# Reading a nanobody interface on a CheY-like response regulator

A phenylalanine sits on a helix, with aspartates and glutamates on either side of it. This greasy ring in acidic surroundings marks our site on the target, a CheY-like response regulator from Cytophaga. The binder is a nanobody.

Target sequence: MSKEIHFLLIDDDEDDREFFQFALEDINRNIGYTGVESGYDALHLLKNGPQPDYIFLDLNMPGMSGRECLMELKKDRVFSHIPVIIFSTSSDPYDREETKKLGAIDFITKPTKTSELVKSLNTFLSNHLSPKI

Starting nanobody: QVQLVESGGGLVQPGGRLRLSCAASGFDLSKFRRQWYRQSPGTERELVAAIGKSGRYTDYGDSVKGRFTISRDNAKTTVYLEMNSLKPEDTATYYCSALNLKVHYWGRGTQVTVSS

Predicted starting complex, target first:
Amino acid sequence: MSKEIHFLLIDDDEDDREFFQFALEDINRNIGYTGVESGYDALHLLKNGPQPDYIFLDLNMPGMSGRECLMELKKDRVFSHIPVIIFSTSSDPYDREETKKLGAIDFITKPTKTSELVKSLNTFLSNHLSPKI
Amino acid sequence: QVQLVESGGGLVQPGGRLRLSCAASGFDLSKFRRQWYRQSPGTERELVAAIGKSGRYTDYGDSVKGRFTISRDNAKTTVYLEMNSLKPEDTATYYCSALNLKVHYWGRGTQVTVSS
């Protein structure tokens, strides 16, 4: 039985959180999922519970922006090792380069179709899963 | 126990229409994704349509796009499949399902036959 891989999505938009979950239900792997609506909620969760294997982070959030949240995650030695992937409607190359410099490992522009998101997530998993032990 | 019961199948001529329903009992499935699958003898089950818990996100098999529509009524814990412009190749047993990341429930199926 394969190990459960845990994804945390940080995105204030309930529709985008459901869209992400809908795509995950088509992925043929044991994936745990937590969606939170703010960077503050994410930091609270990370301090008080098990850490995810990957964080997916929206850029456009009220209060603590996605950029601010990324910086907080990478500044904190307890969390800085958790891979962060940007998951945003932005297709601006500046956003991709800036977030890479801030420590994101990848940038996924939100597609409009769940089949495209399933493909993107499967590609992501193939590239980042390595057989250890 | 969760029970999913399909209804609305039958015999219809090519070009006709049918509406399938799948009622659930025993559990609140409002937070579950709902699906329709079909299977002809000697083939694998194939996805026909899927709808997310809110109804906002849907997906369709390529062979049914534009002809079939999935919808749901969470108050009745029921999922529907409107089937238009039916073709002989749509002949199959149609199964509804409900799933989340942990569990997958299946109905017993209803027969749809498209023939002259």

Every structure and outcome here is computed, and none comes from a laboratory measurement. Numbering runs sequentially along each chain, not by an antibody scheme.

The phenylalanine is target F22, and the nearby acids are D15, E18, E25 and D26. Each round makes one or more swaps in the parent sequence, meaning the best nanobody so far.

## Round 1: L101Y

Binder L101, in CDR3, rests against target L24 and E25. With tyrosine there, the variant should, by prediction, bind less tightly than the parent sequence. The model cannot place it reliably, perhaps because the ring is too bulky for this spot.

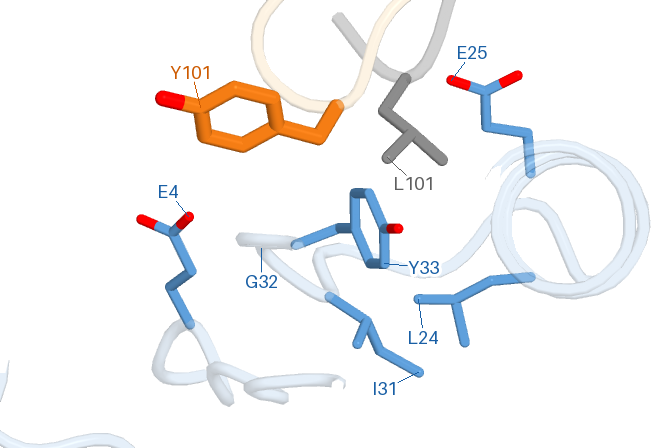
L101Y near target L24, E25 and Y33, with the old side chain gray, the new one orange and target residues blue. Here and below, any dashes link polar atoms that lie close in one sampled model; only those that persist from model to model count as bonds in the text.

## Round 2: L101F

Phenylalanine now replaces the same leucine beside target L24 and E25. Our calculations indicate that L101F disfavors complex formation. The pose is again uncertain, so tyrosine's hydroxyl is unlikely to have been the whole problem.

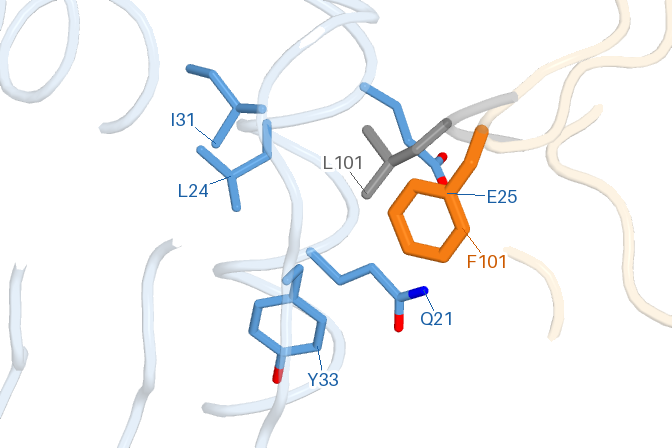
L101F near target L24, E25 and Y33.

## Round 3: R56G, Y57R and L101Y

In CDR2, binder R56 forms salt bridges with target D15 and E18. Binder Y57 lies against D15, E18, F19 and F22 and hydrogen-bonds to the D15 backbone. Both change along with L101. For binding, the trio is predicted to be detrimental. No dependable pose emerges, and since L101Y already hurts alone, we cannot judge the other two.

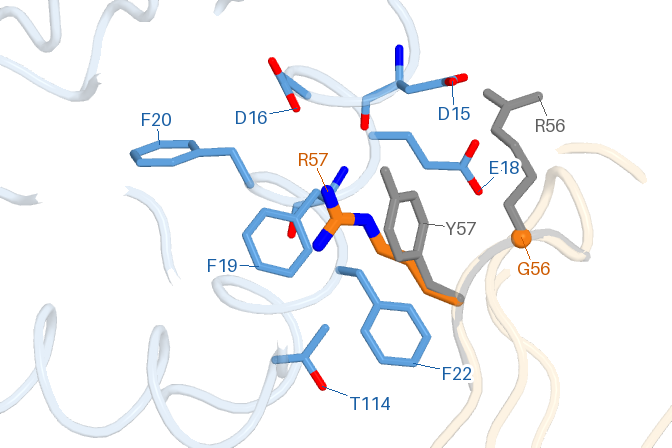
R56G and Y57R laid onto the parent's pose, near target D15, E18, F19 and F22.

## Round 4: R33E, R34M and K53I

Binder R33, in CDR1, touches target F22 and E25, hydrogen-bonds to the F22 backbone and pairs with D26. Binder R34 has no lasting contact, while K53 engages target E18 and Q21. Compared with the parent sequence, these swaps are predicted to reduce affinity. The arrangement becomes uncertain. Losing three positive charges plausibly suits an acidic site poorly, though no single swap is isolated.

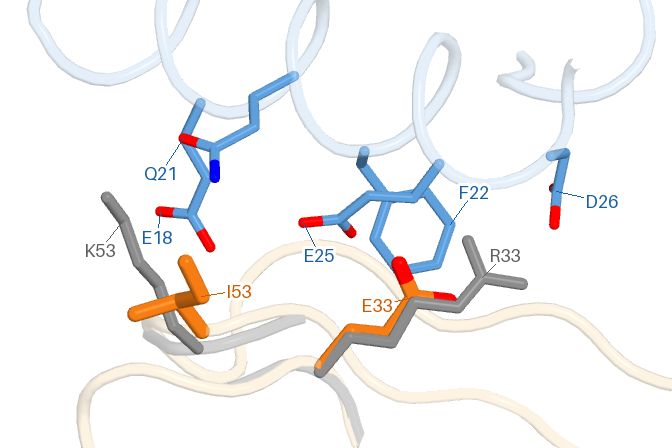
R33E and K53I laid onto the parent's pose, near target E18, Q21, F22 and D26.

## Round 5: L101K

Lysine takes the place of the leucine touching target L24 and E25. The binder carrying L101K is predicted to underperform the parent sequence, and its position is unresolved. Although E25 offers an opposite charge, leucine's compact nonpolar shape may matter more.

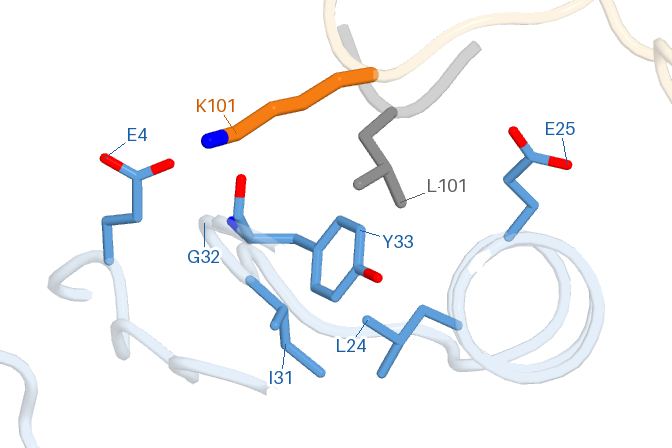
L101K laid onto the parent's pose, near target E4, L24 and E25.

## Round 6: D59K

Binder D59, in CDR2, sits close to the like-charged target D26, and lysine reverses its charge. The variant's modelled binding falls short of the parent's. No trustworthy pose results, and the contacts do not explain why removing an apparent repulsion costs anything.

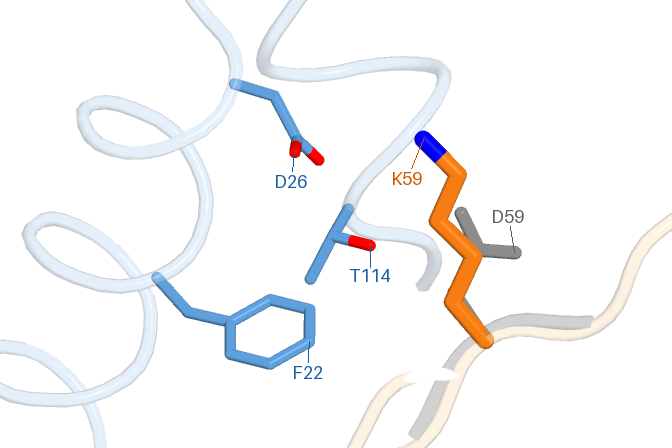
D59K laid onto the parent's pose, near target F22, D26 and T114.

## Round 7: G55S

Binder G55, in CDR2, only grazes target E18. The G55S variant is expected to bind about as well as the parent sequence. Serine is just as peripheral, so a small side chain seems tolerable, but the swap is not kept.

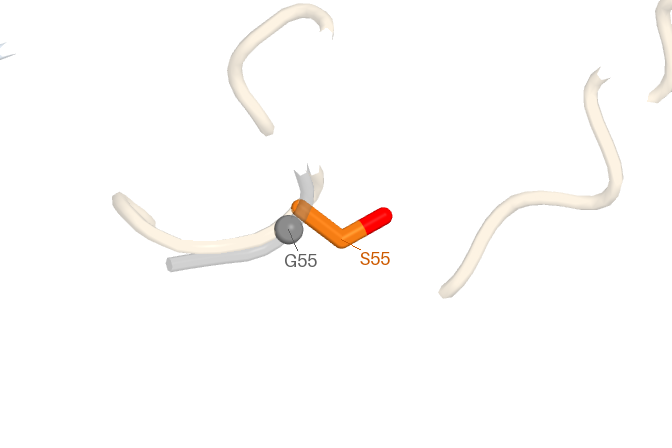
G55S, with no target residue close enough to draw.

## Round 8: L101D

Aspartate replaces the leucine lying against target L24 and E25. Our calculations indicate that L101D disfavors complex formation, and they leave the pose unsettled. Repulsion from E25 may contribute, but with rings and both charges all losing, leucine's particular fit is the simpler inference.

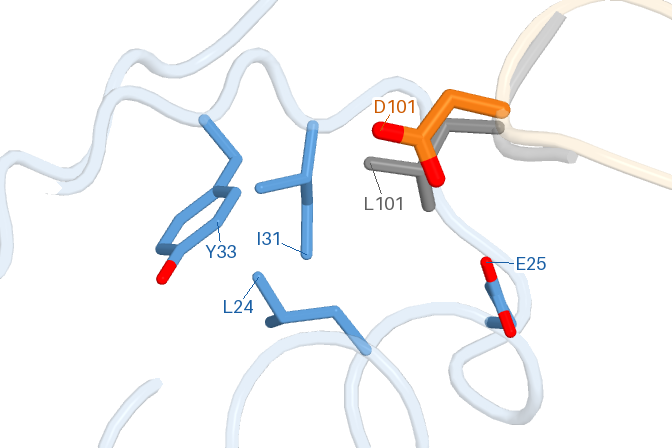
L101D laid onto the parent's pose, near target L24, E25 and Y33.

## Round 9: Y57F

Binder Y57 covers target D15, E18, F19 and F22, and this swap removes the hydroxyl that can hydrogen-bond to the D15 backbone. For binding, Y57F is predicted to be beneficial. The hydrogen bond goes, but the ring keeps its neighbors. That bond may not have repaid the cost of taking a hydroxyl out of water. Y57F joins the parent sequence.

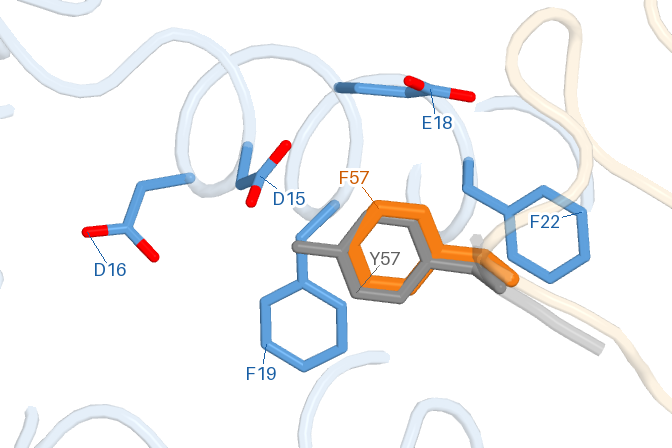
Y57F near target D15, E18, F19 and F22.

## Round 10: G55T

In the current parent, binder G55 makes no sustained target contact. G55T is predicted to reduce affinity by comparison. Threonine brushes target E18, while binder R56 loses its bridge to E18 and binder D59 its packing against F22. A branched side chain may strain a loop that earlier accepted serine.

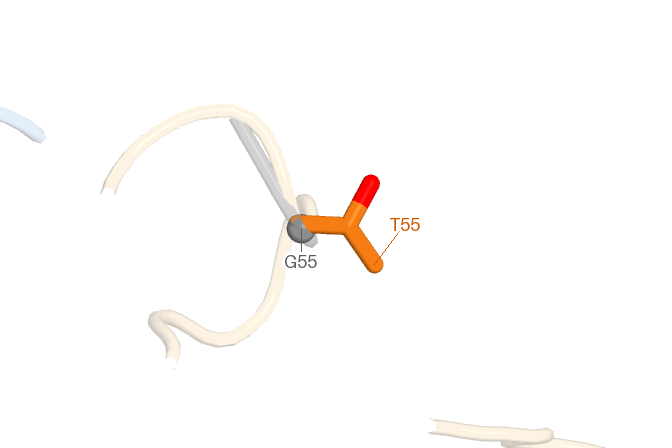
G55T, with no target residue close enough to draw.

## Round 11: A50S

Binder A50, in CDR2, lightly touches target F22. The binder carrying A50S is predicted to roughly match the parent sequence. Serine's contact is equally faint. Binder R33 gains a salt bridge to target E25, while the R56 bridge to E18 and the D59 packing on F22 disappear. These shifts may cancel, and alanine stays.

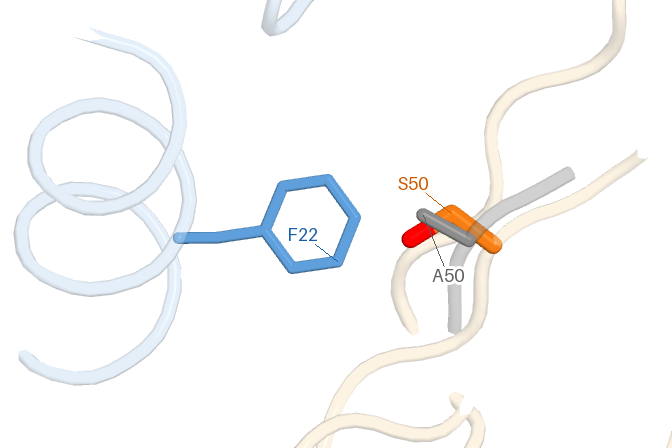
A50S beside target F22.

## Round 12: R33I, F57Y and L101V

These swaps alter binder R33, paired with target D26; F57, against F19 and F22; and L101, which now touches target Y33 as well as L24 and E25. The variant's computed binding falls far below the parent's, with no reliable placement. It restores the less favored tyrosine, removes a charge and shortens the leucine, so the blame cannot be divided.

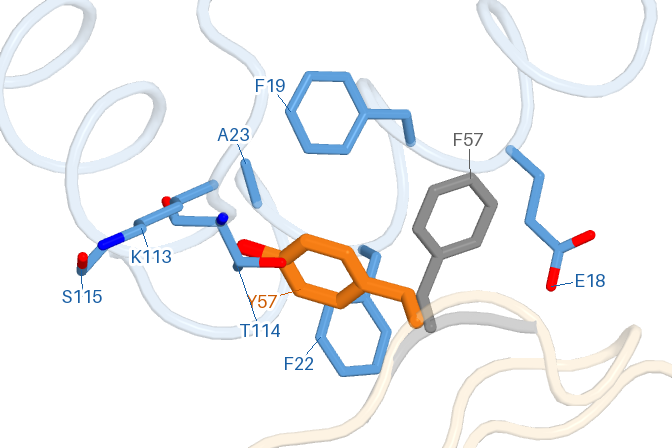
F57Y laid onto the parent's pose, near target E18, F19 and F22.

## Round 13: R56K, T58I and L99R

Binder R56 bridges target D15 and E18, T58 skims F22 and T114, and L99 in CDR3 hardly reaches E25. In the model, this variant should bind more tightly than the parent sequence.

K56 keeps only the D15 bridge, and I58 remains marginal. R99 lies along target E25 and hydrogen-bonds to its backbone, while binder A50 settles against F22. The long, hydrogen-donating arginine is a plausible contributor, but no swap is tested alone. All three are carried forward.

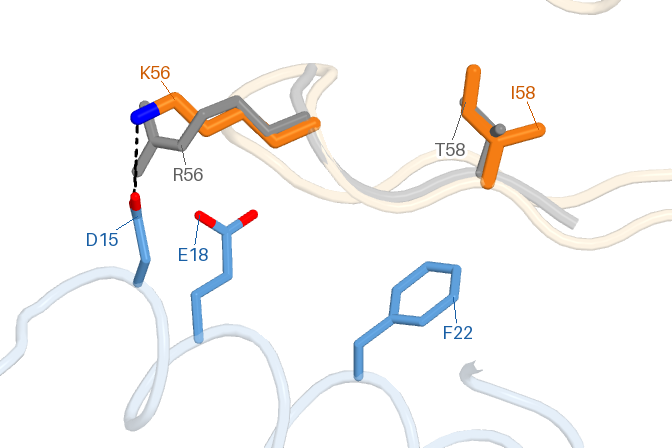
R56K and T58I near target D15, E18 and F22.

## Round 14: S54N

Binder S54, in CDR2, hydrogen-bonds to target E18 through both backbone and side chain. Our calculations indicate that S54N disfavors complex formation. Asparagine still bonds to and touches E18, but the backbone bonds from binder positions 53 and 54 vanish. The larger side chain probably displaces a loop that cradles the glutamate.

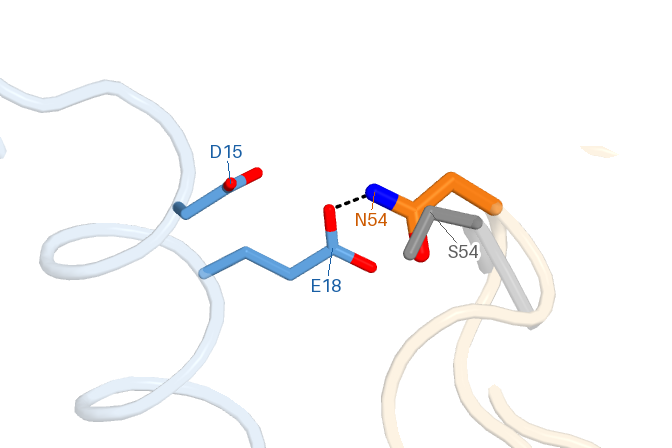
S54N near target D15 and E18.

## Round 15: R33E

Here binder R33, which contacts target F22 and E25 and pairs with D26, changes alone. For binding, R33E is predicted to be strongly detrimental. The model finds no convincing arrangement. Glutamate cannot form that salt bridge and probably repels both target acids.

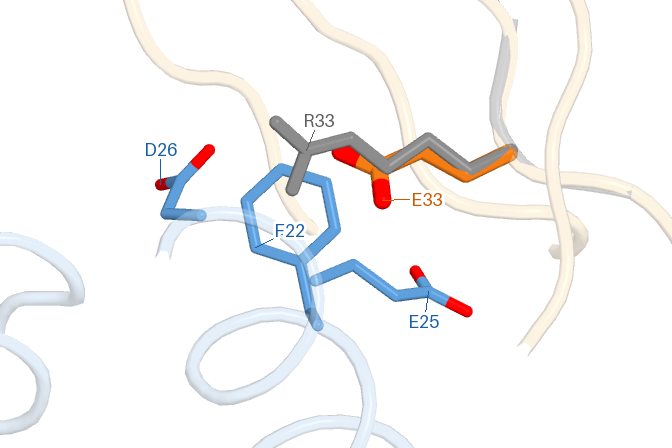
R33E laid onto the parent's pose, near target F22, E25 and D26.

## Round 16: R33K

Lysine replaces the same arginine beside target F22, E25 and D26. Compared with the parent sequence, R33K is predicted to enhance affinity. K33 preserves the packing and the bond to the F22 backbone, and it bridges both E25 and D26. Its compact charged tip may fit better between the acids. The swap is kept.

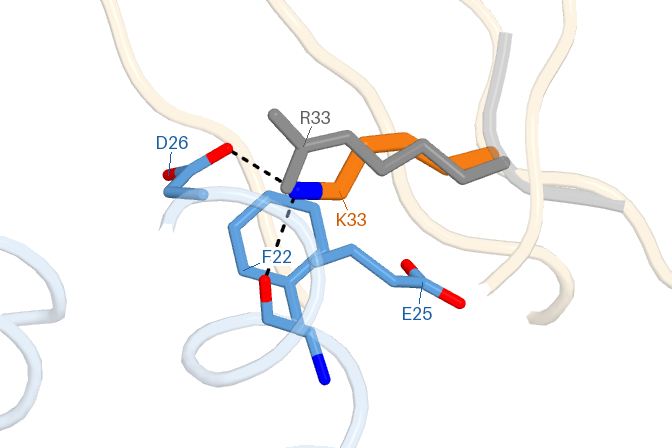
R33K near target F22, E25 and D26.

## Round 17: F57M

Binder F57 lies against target D15, E18, F19 and F22. The binder carrying F57M is predicted to underperform the parent sequence. Methionine reaches the same residues, so the contacts alone do not explain the loss. A rigid, flat ring may suit the target's phenylalanines better than a flexible chain.

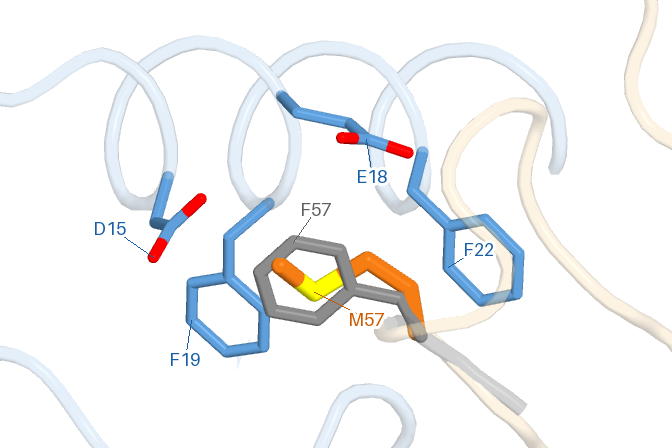
F57M near target D15, E18, F19 and F22.

## Round 18: I51V, G52D and R99I

In CDR2, binder I51 grazes target F22, and G52 grazes E18 and F22. Binder R99 holds the E25 backbone. The variant's predicted binding is far weaker than the parent's.

V51 stays peripheral, and I99 largely lets go of E25. D52 touches F22 but brings negative charge beside E18. Binder K53 gains a hydrogen bond to target Q21, yet it loses its packing on E18, and both K53 and S54 lose their backbone bonds to that residue. Repulsion and the missing arginine could both contribute.

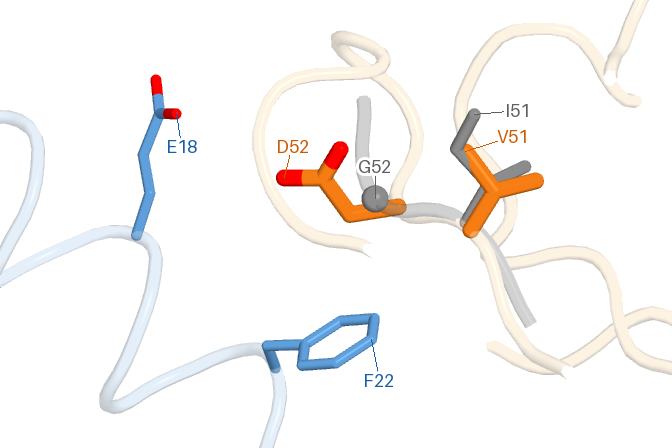
I51V and G52D near target E18 and F22.

## The resulting design

The best design comes from round 16 and carries R33K, R56K, Y57F, T58I and L99R. It is predicted to bind far better than the starting nanobody, with moderate confidence in the interface.

Final nanobody: QVQLVESGGGLVQPGGRLRLSCAASGFDLSKFKRQWYRQSPGTERELVAAIGKSGKFIDYGDSVKGRFTISRDNAKTTVYLEMNSLKPEDTATYYCSARNLKVHYWGRGTQVTVSS

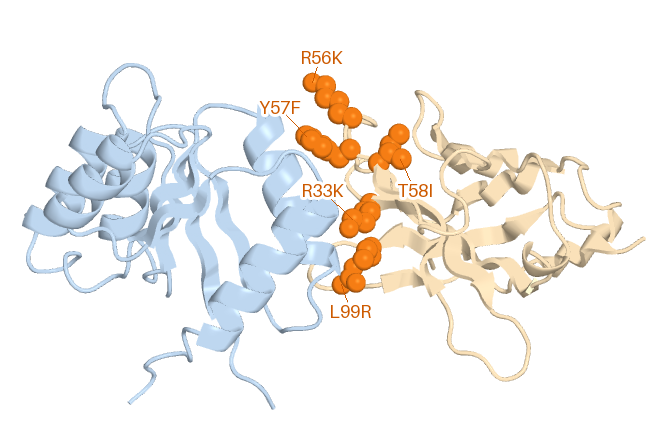
The final complex, with the target pale blue, the binder pale orange and side chains that differ from the start as orange spheres.

## What this target wants

The predictions favor nonpolar packing flanked by positive charge. At binder position 57, phenylalanine suits target F19 and F22 better than tyrosine or methionine. At 33, lysine is preferred, reaching across F22 to E25 and D26. At 101, leucine against target L24, E25 and Y33 beats every replacement tried.

Target E18 appears to want the backbone of binder K53 and S54 close by, with small residues at 54 and 55, and probably 52. Binder K56 pairs with target D15 and R99 holds E25, though their support comes from combined swaps. Binder K102 bridges target E4 but is never varied.

The predictions argue against an acid at 33, rings or charges at 101, and extra bulk in the loop around E18. They also caution against judging by charge alone: binder D59 sits beside target D26, yet fares better than lysine.